# Shaping a nanobody against an archaeal DDE domain protein

Our starting design is a nanobody with its CDR3 loop lying across a strand and a helix of the target, and its other loops and framework gathered alongside. The target is a DDE domain-containing protein from Candidatus Calditenuaceae archaeon HR02, possibly just one domain of it.

Target sequence: MFMGFLDGLRTPVPVVLYALFLIDDTEVRLGGSSAWFFIAYEPLERKILGMWLSWTRNQLVVERFLRELVRRFGRHPVYADGGSHYLAACKSLGLEHRV

Starting nanobody: QVQLVESGGGLVQAGGSLRLSCAASGRTLSDYIFGWFRQAPGKERDIVAAIDWSTGSTYYADSVKGRFTISRDNAKNTVYLQMNSLKPEDTAVYYCNAEAPLIIGRPGYDSWGQGTQVTVSS

Modelled complex:
């Protein structure tokens, strides 16, 4: 049972065992203006999967970021704060949102 | 890389309309979110509207909802901002922006146009 599952992981495929996306964002100052730094992390693999320094913090940016993550790493539950932009983006993409 | 050129700004009376154009040149426009930002004297640059080129999904700042419409024309590689019911408070330099995230195996991107002045007289 365990052995059959692990046999598939030996194939040289770009996909590794990702379990979830941990998304966080923070405001940063750039040249006298505010911007938003988004980071996507997979804590079990201890990998940074993506980042975005965007001038805005809204559903459109979050939805695009998540779409790009899904495209590259497959569909996984999203751990982020309970902000309306994360809730809406996850709903739009059919991703499980966990706070 | 994407180069952006804005046009369509000018002087208009309150209640009037203008359409701004952002001509984009470069490859793979579908990789980007395009945005209109504006900056009035003494203020920070603020988001006005944005569009995801690939999906057509849009975002609007509360101050412009119902008055402004962002759109894109795939054939002309152009993003538009239709501005109706203009107010003196809409006076600013309007900038077009293109953004894309950094994902493993793909570089991120951020580019701005030079801006176009919109002046709304009372």
């Amino acid at each position: 049972m365990f052995m059959g599952f692990l046999d598939g992981l030996r194939t040289p495929v770009p996909v590794v065992l990702y379990a979830l996306f941990l998304i966080d964002d923070t405001e940063v100052r750039l040249g006298g203006s505010s911007a938003w730094f988004f980071i996507a992390y997979e804590p079990l693999e201890r990998k940074i999967l993506g980042m975005w320094l965007s001038w805005t913090r809204n559903q459109l940016v979050v939805e695009r970021f998540l779409r790009e993550l899904v495209r590259r790493f497959g569909r996984h539950p999203v751990y982020a704060d309970g902000g309306s932009h994360y809730l809406a983006a996850c709903k739009s993409l059919g991703l499980e949102h966990r706070v | 890389q994407v180069q952006l050129v804005e046009s369509g700004g000018g002087l208009v009376q309150a209640g009037g309309s203008l359409r701004l154009s952002c001509a984009a040149s470069g490859r793979t426009l579908s990789d980007y979110i395009f945005g209109w930002f504006r900056q009035a004297p003494g203020k920070e640059r603020d988001i006005v509207a944005a569009i995801d080129w690939s999906t057509g999904s849009t975002y609007y700042a509360d101050s412009v909802k119902g008055r402004f419409t962002i759109s894109r024309d795939n054939a002309k590689n152009t993003v538009y901002l239709q501005m109706n019911s203009l107010k003196p408070e809409d006076t600013a330099v309007y900038y077009c922006n293109a953004e894309a995230p950094l994902i493993i195996g793909r570089p991120g991107y951020d580019s701005w146009g030079q801006g176009t002045q919109v002046t709304v007289s009372s």

Every structure and binding outcome here comes from computation, and nothing is measured. Numbering runs sequentially along each chain rather than following an antibody scheme.

In CDR3, the binder's Leu102 and Ile104 pair backbones with the target's Met51 and Leu49, while its Ile103 rests against the helix. Its Glu99 hydrogen-bonds to the target's Trp52, Ser54 and Trp55. From CDR2, Asp52 forms salt bridges with the target's Arg64 and Arg67, and the framework covers the target's Trp55 and Thr56.

Each trial makes substitutions in the working design, our best binder so far, and is compared with it.

## Trial 1: Tyr59His + Ile104Pro

A first note, on Tyr59His + Ile104Pro: predicted binding goes up. In CDR2, histidine sits against the target's Asn58 and Leu60, as tyrosine did. In CDR3, proline keeps isoleucine's contacts with the target's Leu49, Phe73 and Arg72 but, having no amide hydrogen, gives up the backbone pairing with Leu49. The binder's Ile103 also leaves the target's Phe73.

Perhaps a stiffer loop repays these losses, though we cannot credit either substitution alone. Both enter the working design.

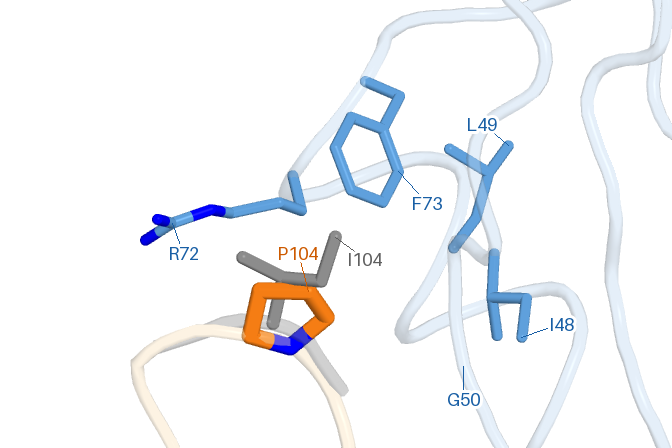
Ile104Pro near the target's Leu49, Arg72 and Phe73, with the old side chain gray, the new one orange and target residues blue. In every panel, a dashed line is a polar contact in that particular model; some don't hold up in repeat predictions, and the text doesn't count them.

## Trial 2: Asp52Tyr + Asp110Gly

Provided Asp52Tyr + Asp110Gly is present, the binder's hold is predicted to loosen greatly. Asp52 had touched the target's Leu60 and paired with its Arg64 and Arg67, while Asp110 in CDR3 had hydrogen-bonded to its Trp55. The variant cannot be placed reliably, so we have no new contacts to read. Losing both carboxylates is a plausible cause, and we keep the aspartates.

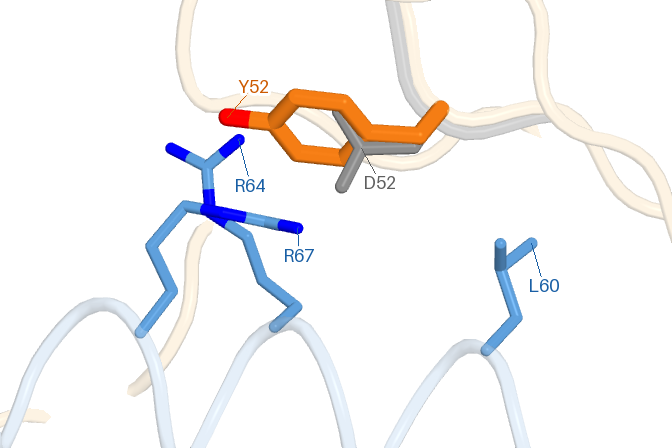
Asp52Tyr laid onto the earlier pose, beside the target's Leu60, Arg64 and Arg67.

## Trial 3: Ala100Trp

With Ala100Trp, the binder likely ranks below the working design. This CDR3 position only grazes the target's Trp52, whichever residue fills it. Meanwhile the binder's Ile33, Asp52 and Ser54 lose contacts with the target's Val61, Leu60 and Arg64, respectively. The bulky ring seems to disturb the fit without adding useful surface, so alanine stays.

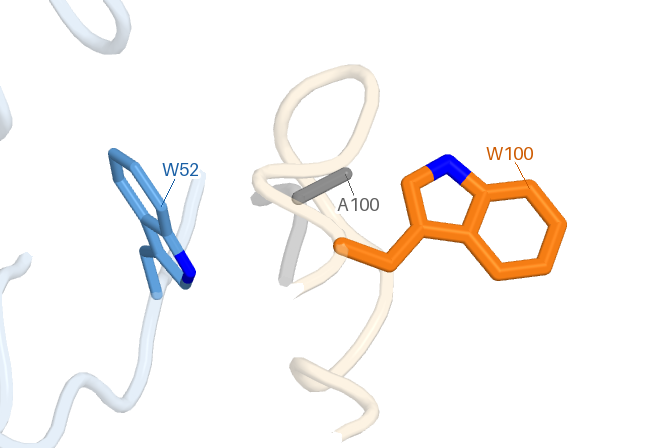
Ala100Trp beside the target's Trp52.

## Trial 4: Ile103Pro

For predicted binding, Ile103Pro is detrimental. Isoleucine had nestled among the target's Phe65, Glu68, Leu69 and Arg72, but proline finds no lasting contact and the binder shifts. Its Glu99 and Pro101 also lose the target's Trp52 and Phe65, respectively. Proline's backbone constraint may bend the loop unsuitably here, and we leave it out.

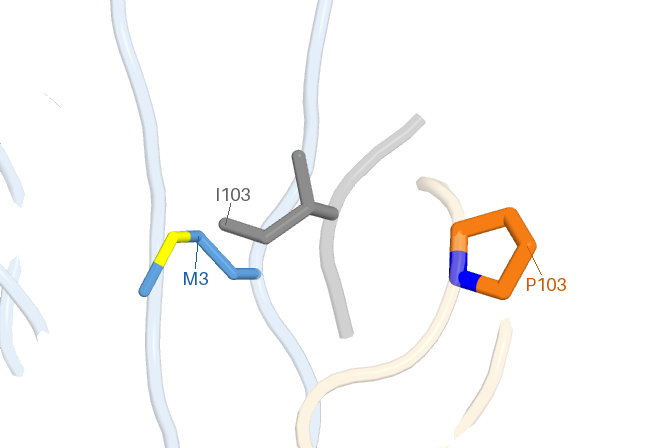
Ile103Pro with the old binder laid onto the new pose, near the target's Met3.

## Trial 5: Thr58Leu

The computed effect of Thr58Leu on binding is about neutral. Both side chains merely brush the target's Leu60, so extra hydrophobic surface at this CDR2 position appears to have little to meet. We retain threonine.

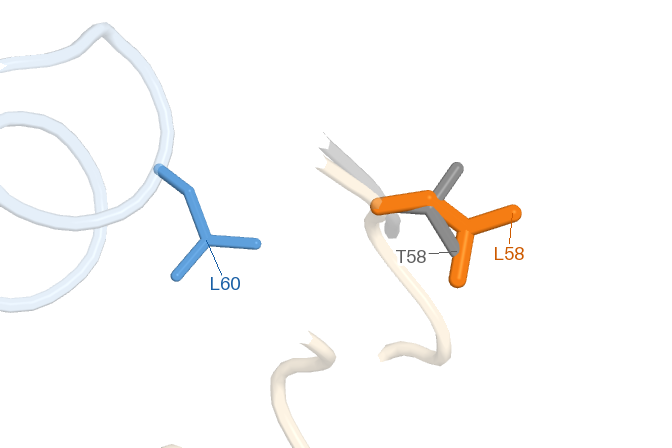
Thr58Leu beside the target's Leu60.

## Trial 6: Asn97Pro + Asp110Ile

On Asn97Pro + Asp110Ile, we note that predicted binding goes down. At the base of CDR3, Asn97 had skimmed the target's Trp55 and Asp110 had hydrogen-bonded to it. Neither replacement holds a contact, and farther away the binder's Asp52 loses the target's Arg67. The missing hydrogen bond or a distorted loop base could be responsible. Neither substitution is kept.

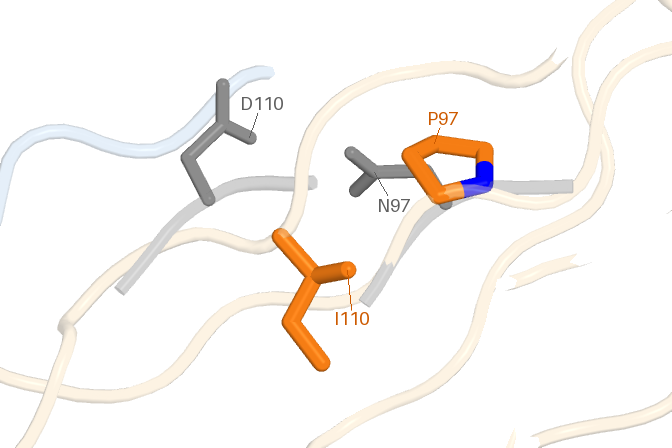
Asn97Pro + Asp110Ile with the old binder laid onto the new pose and no target residue close enough to draw.

## Trial 7: Asp52Asn

Once Asp52Asn is present, we expect the hold on the target to loosen. Asparagine has nearly aspartate's shape but no charge. The salt bridges to the target's Arg64 and Arg67 disappear, leaving only glancing contact with Leu60 and Arg64, and the binder's Ser30 and Ser54 lose their hydrogen bonds to that arginine too.

This is a clean comparison, and it suggests that the negative charge organizes this patch. Asp52 stays.

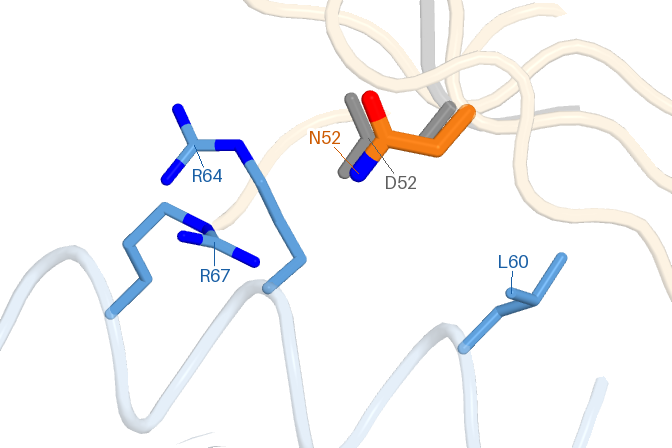
Asp52Asn facing the target's Leu60, Arg64 and Arg67.

## Trial 8: Ser30Thr

With Ser30Thr, the binder likely ranks alongside the working design. This CDR1 position loses its backbone hydrogen bond to the target's Arg64. The binder's Asp31 gains a salt bridge to the target's Arg71, while its Asp52 loses the one to Arg67. These and other exchanges may roughly cancel, and we stay with serine.

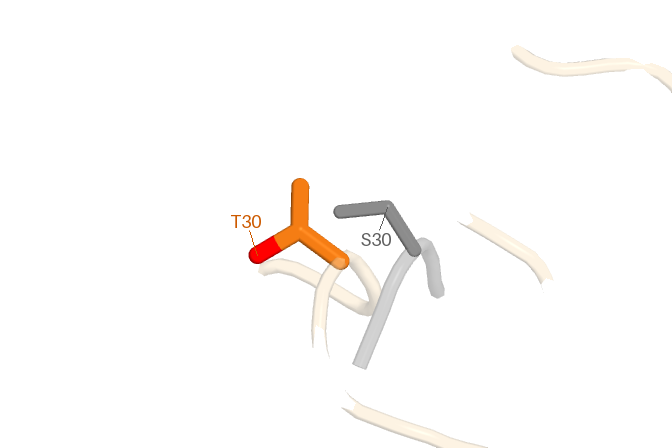
Ser30Thr, with no target residue close enough to draw.

## Trial 9: Ala50Ile

For binding to the target, Ala50Ile is predicted to be beneficial. Alanine in CDR2 scarcely reached the target's Leu60, whereas isoleucine presses against it. Covering that hydrophobic side chain probably outweighs the contacts that the binder's Ile33 and Ser54 lose with the target's Val61 and Arg64. Ile50 joins the working design.

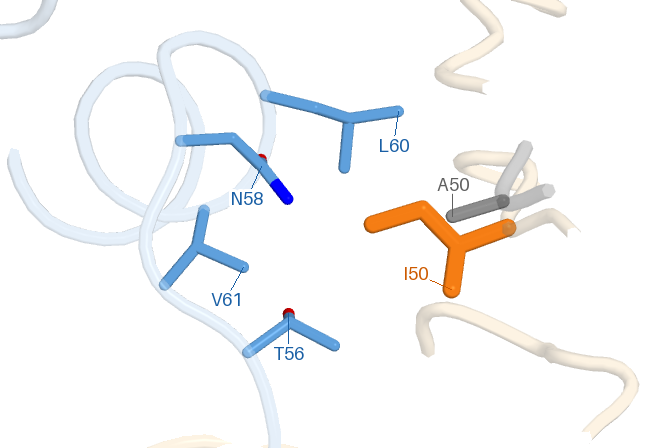
Ala50Ile among the target's Thr56, Asn58, Leu60 and Val61.

## Trial 10: Leu102Thr + Ile103Phe

The modelled effect of Leu102Thr + Ile103Phe on binding is favorable. Threonine preserves both the side-chain contact and the backbone pairing with the target's Met51. Phenylalanine keeps isoleucine's helix contacts and also reaches the target's Leu49 and Gly50, although the binder's Pro104 lets go of Leu49.

The ring may bridge helix and strand, and threonine may suit an extended backbone, but we cannot separate their contributions. We carry both forward.

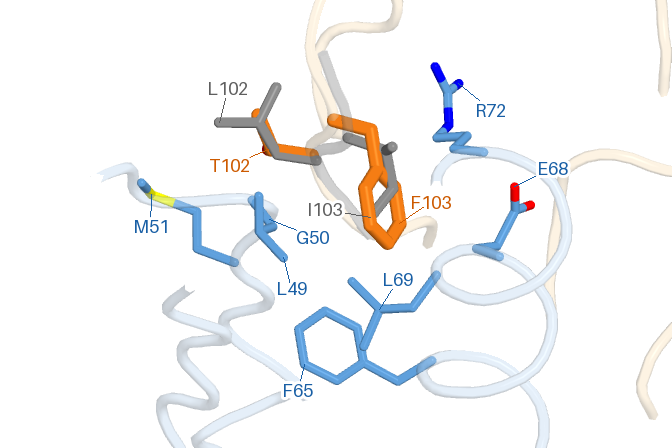
Leu102Thr + Ile103Phe against the target's Leu49, Met51, Phe65, Leu69 and Arg72.

## Trial 11: Ser57Met + Glu99Phe

Our note on Ser57Met + Glu99Phe is that predicted binding falls sharply. Serine in CDR2 hardly met the target's Leu60, while methionine lies against Gln59, Leu60 and Glu63. Phenylalanine keeps glutamate's contact with the target's Trp52 and Ser54 and adds Val61, but cannot hydrogen-bond to Ser54 or the Trp55 backbone.

Leaving those polar groups without a partner may cost more than the added packing returns, though methionine could share the blame. We discard the pair.

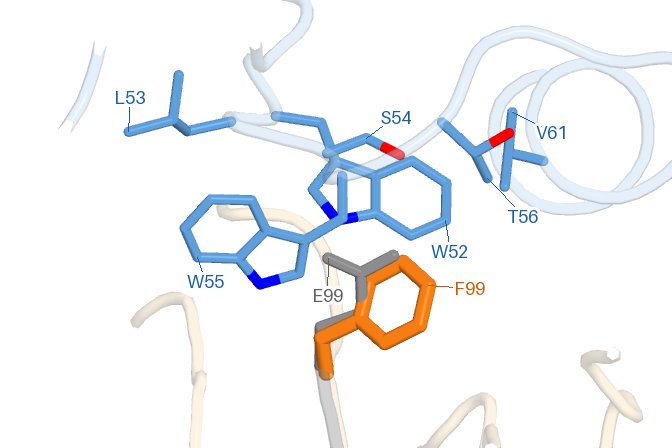
Glu99Phe among the target's Trp52, Ser54, Trp55 and Val61.

## Trial 12: Arg106Gly

Provided Arg106Gly is present, the binder's hold is expected to slacken. This CDR3 arginine had formed a salt bridge with the target's Glu68 while sitting near the like-charged Arg72. Glycine removes both interactions and only skims Arg72. The bridge seems worth the repulsion, although glycine may also make the loop too flexible. Arginine remains.

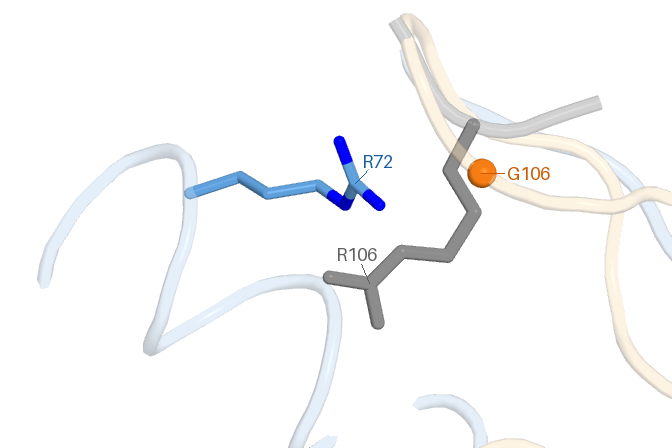
Arg106Gly with the old binder laid onto the new pose, near the target's Arg72.

## Trial 13: Thr55Asn + Pro101Tyr

With Thr55Asn + Pro101Tyr, the binder likely ranks below the working design. Position 55 in CDR2 stays at the fringe of the target's Arg67. Proline had rested on the target's Trp52 and Phe65, and tyrosine also reaches Gly50, Glu68, Leu69 and Arg72 and hydrogen-bonds to the Leu49 backbone.

However, the binder's Phe103 loses the target's Phe65, and its Arg106 loses the salt bridge. Tyrosine may be competing with its own neighbors for space. Neither substitution is adopted.

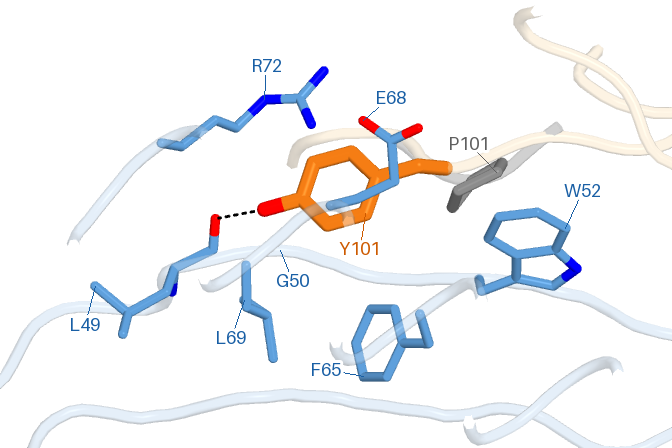
Pro101Tyr among the target's Leu49, Trp52, Phe65, Glu68 and Arg72.

## Trial 14: Glu99Phe + Pro101Asn

For predicted binding, Glu99Phe + Pro101Asn is severely detrimental. No trustworthy placement emerges, so we can only consider what is removed: glutamate's hydrogen bonds to the target's Ser54 and Trp55, and proline's fit against its Trp52 and Phe65. A second large drop involving Glu99Phe casts suspicion on that substitution without isolating it. The working design stands.

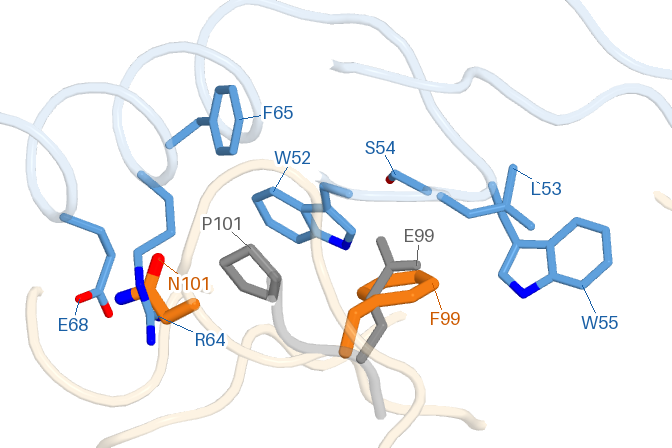
Glu99Phe + Pro101Asn laid onto the earlier pose, near the target's Trp52, Ser54, Trp55 and Phe65.

## Trial 15: Pro101Gly + Phe103Leu

The effect of Pro101Gly + Phe103Leu on binding is predicted to be unfavorable. Glycine gives up proline's seat on the target's Trp52 and Phe65, only brushing Met51 and Trp52. Leucine retains just Glu68 and Arg72 from phenylalanine's patch of the target. A floppier loop covering less hydrophobic surface could explain the result, and we pass over both substitutions.

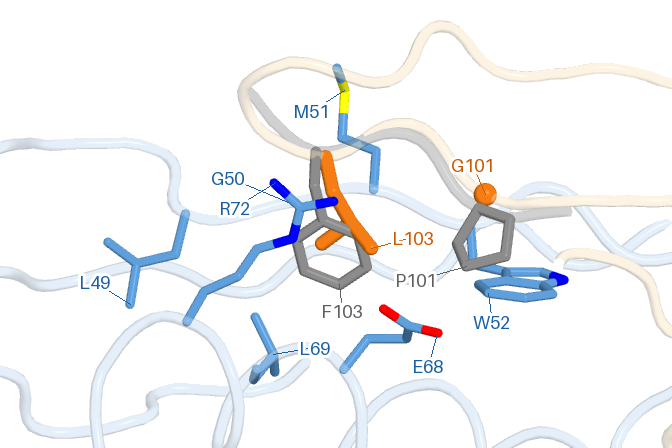
Pro101Gly + Phe103Leu near the target's Met51, Trp52, Glu68 and Arg72.

## Trial 16: Ile33Phe + Ala100Leu

For Ile33Phe + Ala100Leu, note that computed binding drops steeply. In CDR1, isoleucine had touched the target's Trp52 and Leu60; phenylalanine leaves Trp52 and meets Leu60, Val61 and Arg64. Leucine loses even alanine's faint contact with Trp52, and the binder's Pro101 and Phe103 slip off the target's Phe65 and Leu49. Added bulk at either position may push CDR3 out of place, so we keep the smaller residues.

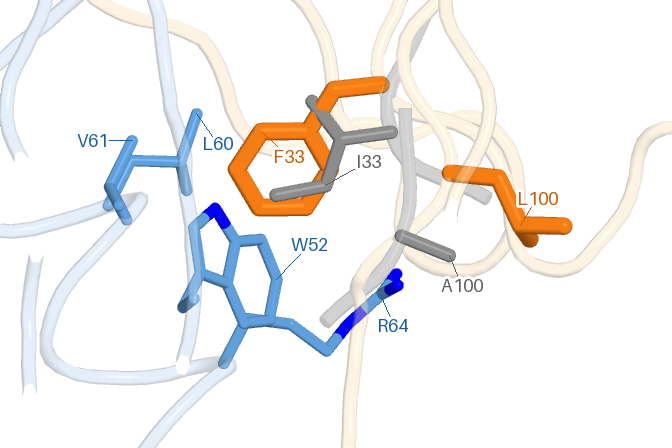
Ile33Phe + Ala100Leu near the target's Trp52, Leu60, Val61 and Arg64.

## Trial 17: Tyr32Phe + Phe103Val

With Tyr32Phe + Phe103Val present, the binder's hold is expected to stay about the same. Position 32 in CDR1 remains marginal to the target's Arg64. Valine keeps only the target's Arg72 from phenylalanine's broad patch, while the binder's Ser30, Asp52 and Pro104 gain contacts with the target's Arg64, Leu60 and Arg72, respectively.

The contacts do not readily explain so little change, which warns us against calling the ring at 103 essential. The working design is unchanged.

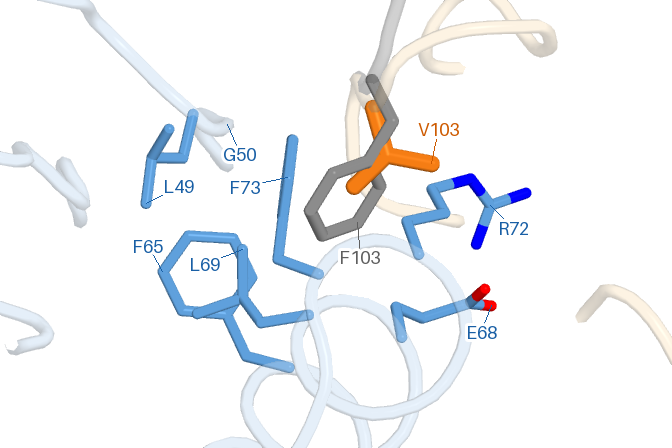
Phe103Val near the target's Leu49, Phe65, Leu69 and Arg72.

## Trial 18: Ile50Phe + Arg106Tyr

With Ile50Phe + Arg106Tyr, the binder likely ranks beneath the working design. Phenylalanine trades the target's Leu60 for Thr56, which the binder's Phe37 no longer touches. Tyrosine forfeits the salt bridge to the target's Glu68 and only grazes Arg72. Either loss could account for the decline, and we take neither substitution.

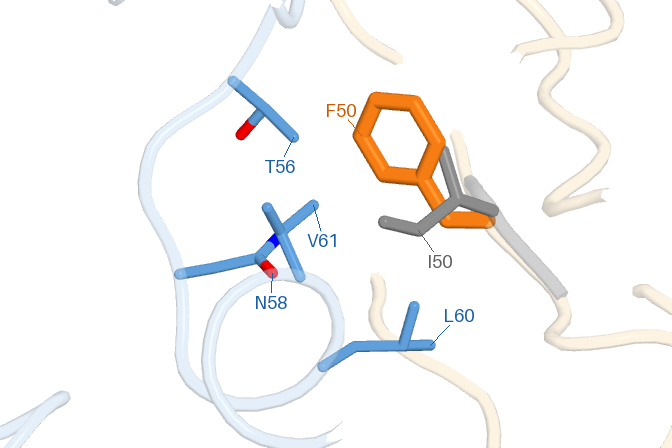
Ile50Phe among the target's Thr56, Asn58, Leu60 and Val61.

## Trial 19: Asp52Tyr + Ser57Val

For binding to the target, Asp52Tyr + Ser57Val is predicted to be highly detrimental. Aspartate had been paired with the target's Arg64, and serine had lightly touched its Leu60. The variant has no dependable placement. Losing the charge fits the earlier asparagine result, though the bulk of tyrosine or valine may contribute. We set this pair aside.

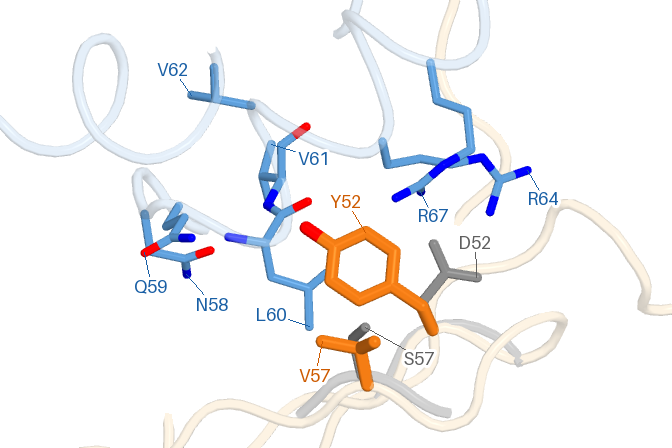
Asp52Tyr + Ser57Val laid onto the earlier pose, near the target's Leu60, Arg64 and Arg67.

## The final design and what the target wants

The best design is the one from trial 10, carrying Ala50Ile + Tyr59His + Leu102Thr + Ile103Phe + Ile104Pro. Its interface is confidently modelled, and its predicted binding is far better than the starting design's.

Final nanobody: QVQLVESGGGLVQAGGSLRLSCAASGRTLSDYIFGWFRQAPGKERDIVAIIDWSTGSTHYADSVKGRFTISRDNAKNTVYLQMNSLKPEDTAVYYCNAEAPTFPGRPGYDSWGQGTQVTVSS

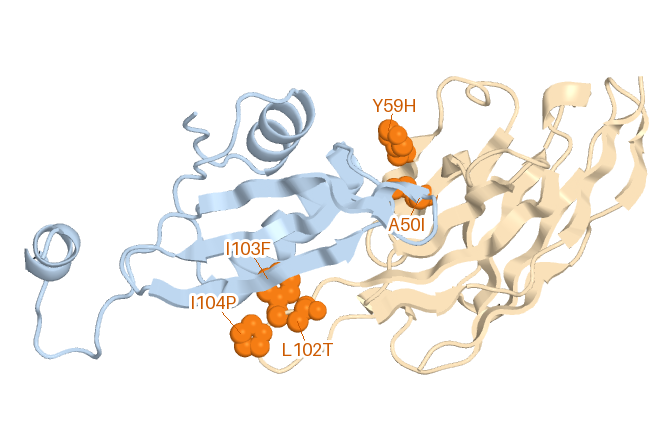
The whole final complex, with the target pale blue, the binder pale orange and side chains that differ from the start as orange spheres.

The predictions favor well-placed charges: the binder's Asp52 against the target's Arg64, and its Arg106 against Glu68. They also appear to favor hydrogen-bonding carboxylates at binder positions 99 and 110, facing the target's Ser54 and Trp55, though these are changed only in pairs.

Around those anchors, they favor moderate hydrophobic side chains: Ile50 on the target's Leu60, Ile33 on its Leu60 and Trp52, and Pro101 on its Trp52 and Phe65. Binder position 102 pairs its backbone with the target's Met51, and 103 lies against the helix, where phenylalanine fits but valine can be tolerated. The binder's framework residues Phe37, Ile47 and Trp112 cover the target's Trp55 and Thr56 in both the starting and final designs.

The predictions argue against neutralizing Asp52, removing Arg106, enlarging Ala100 or placing proline at 103, even though proline is accommodated at 101 and 104. Above all, they disfavor trading a salt bridge or hydrogen bond for a larger side chain that simply touches more of the target.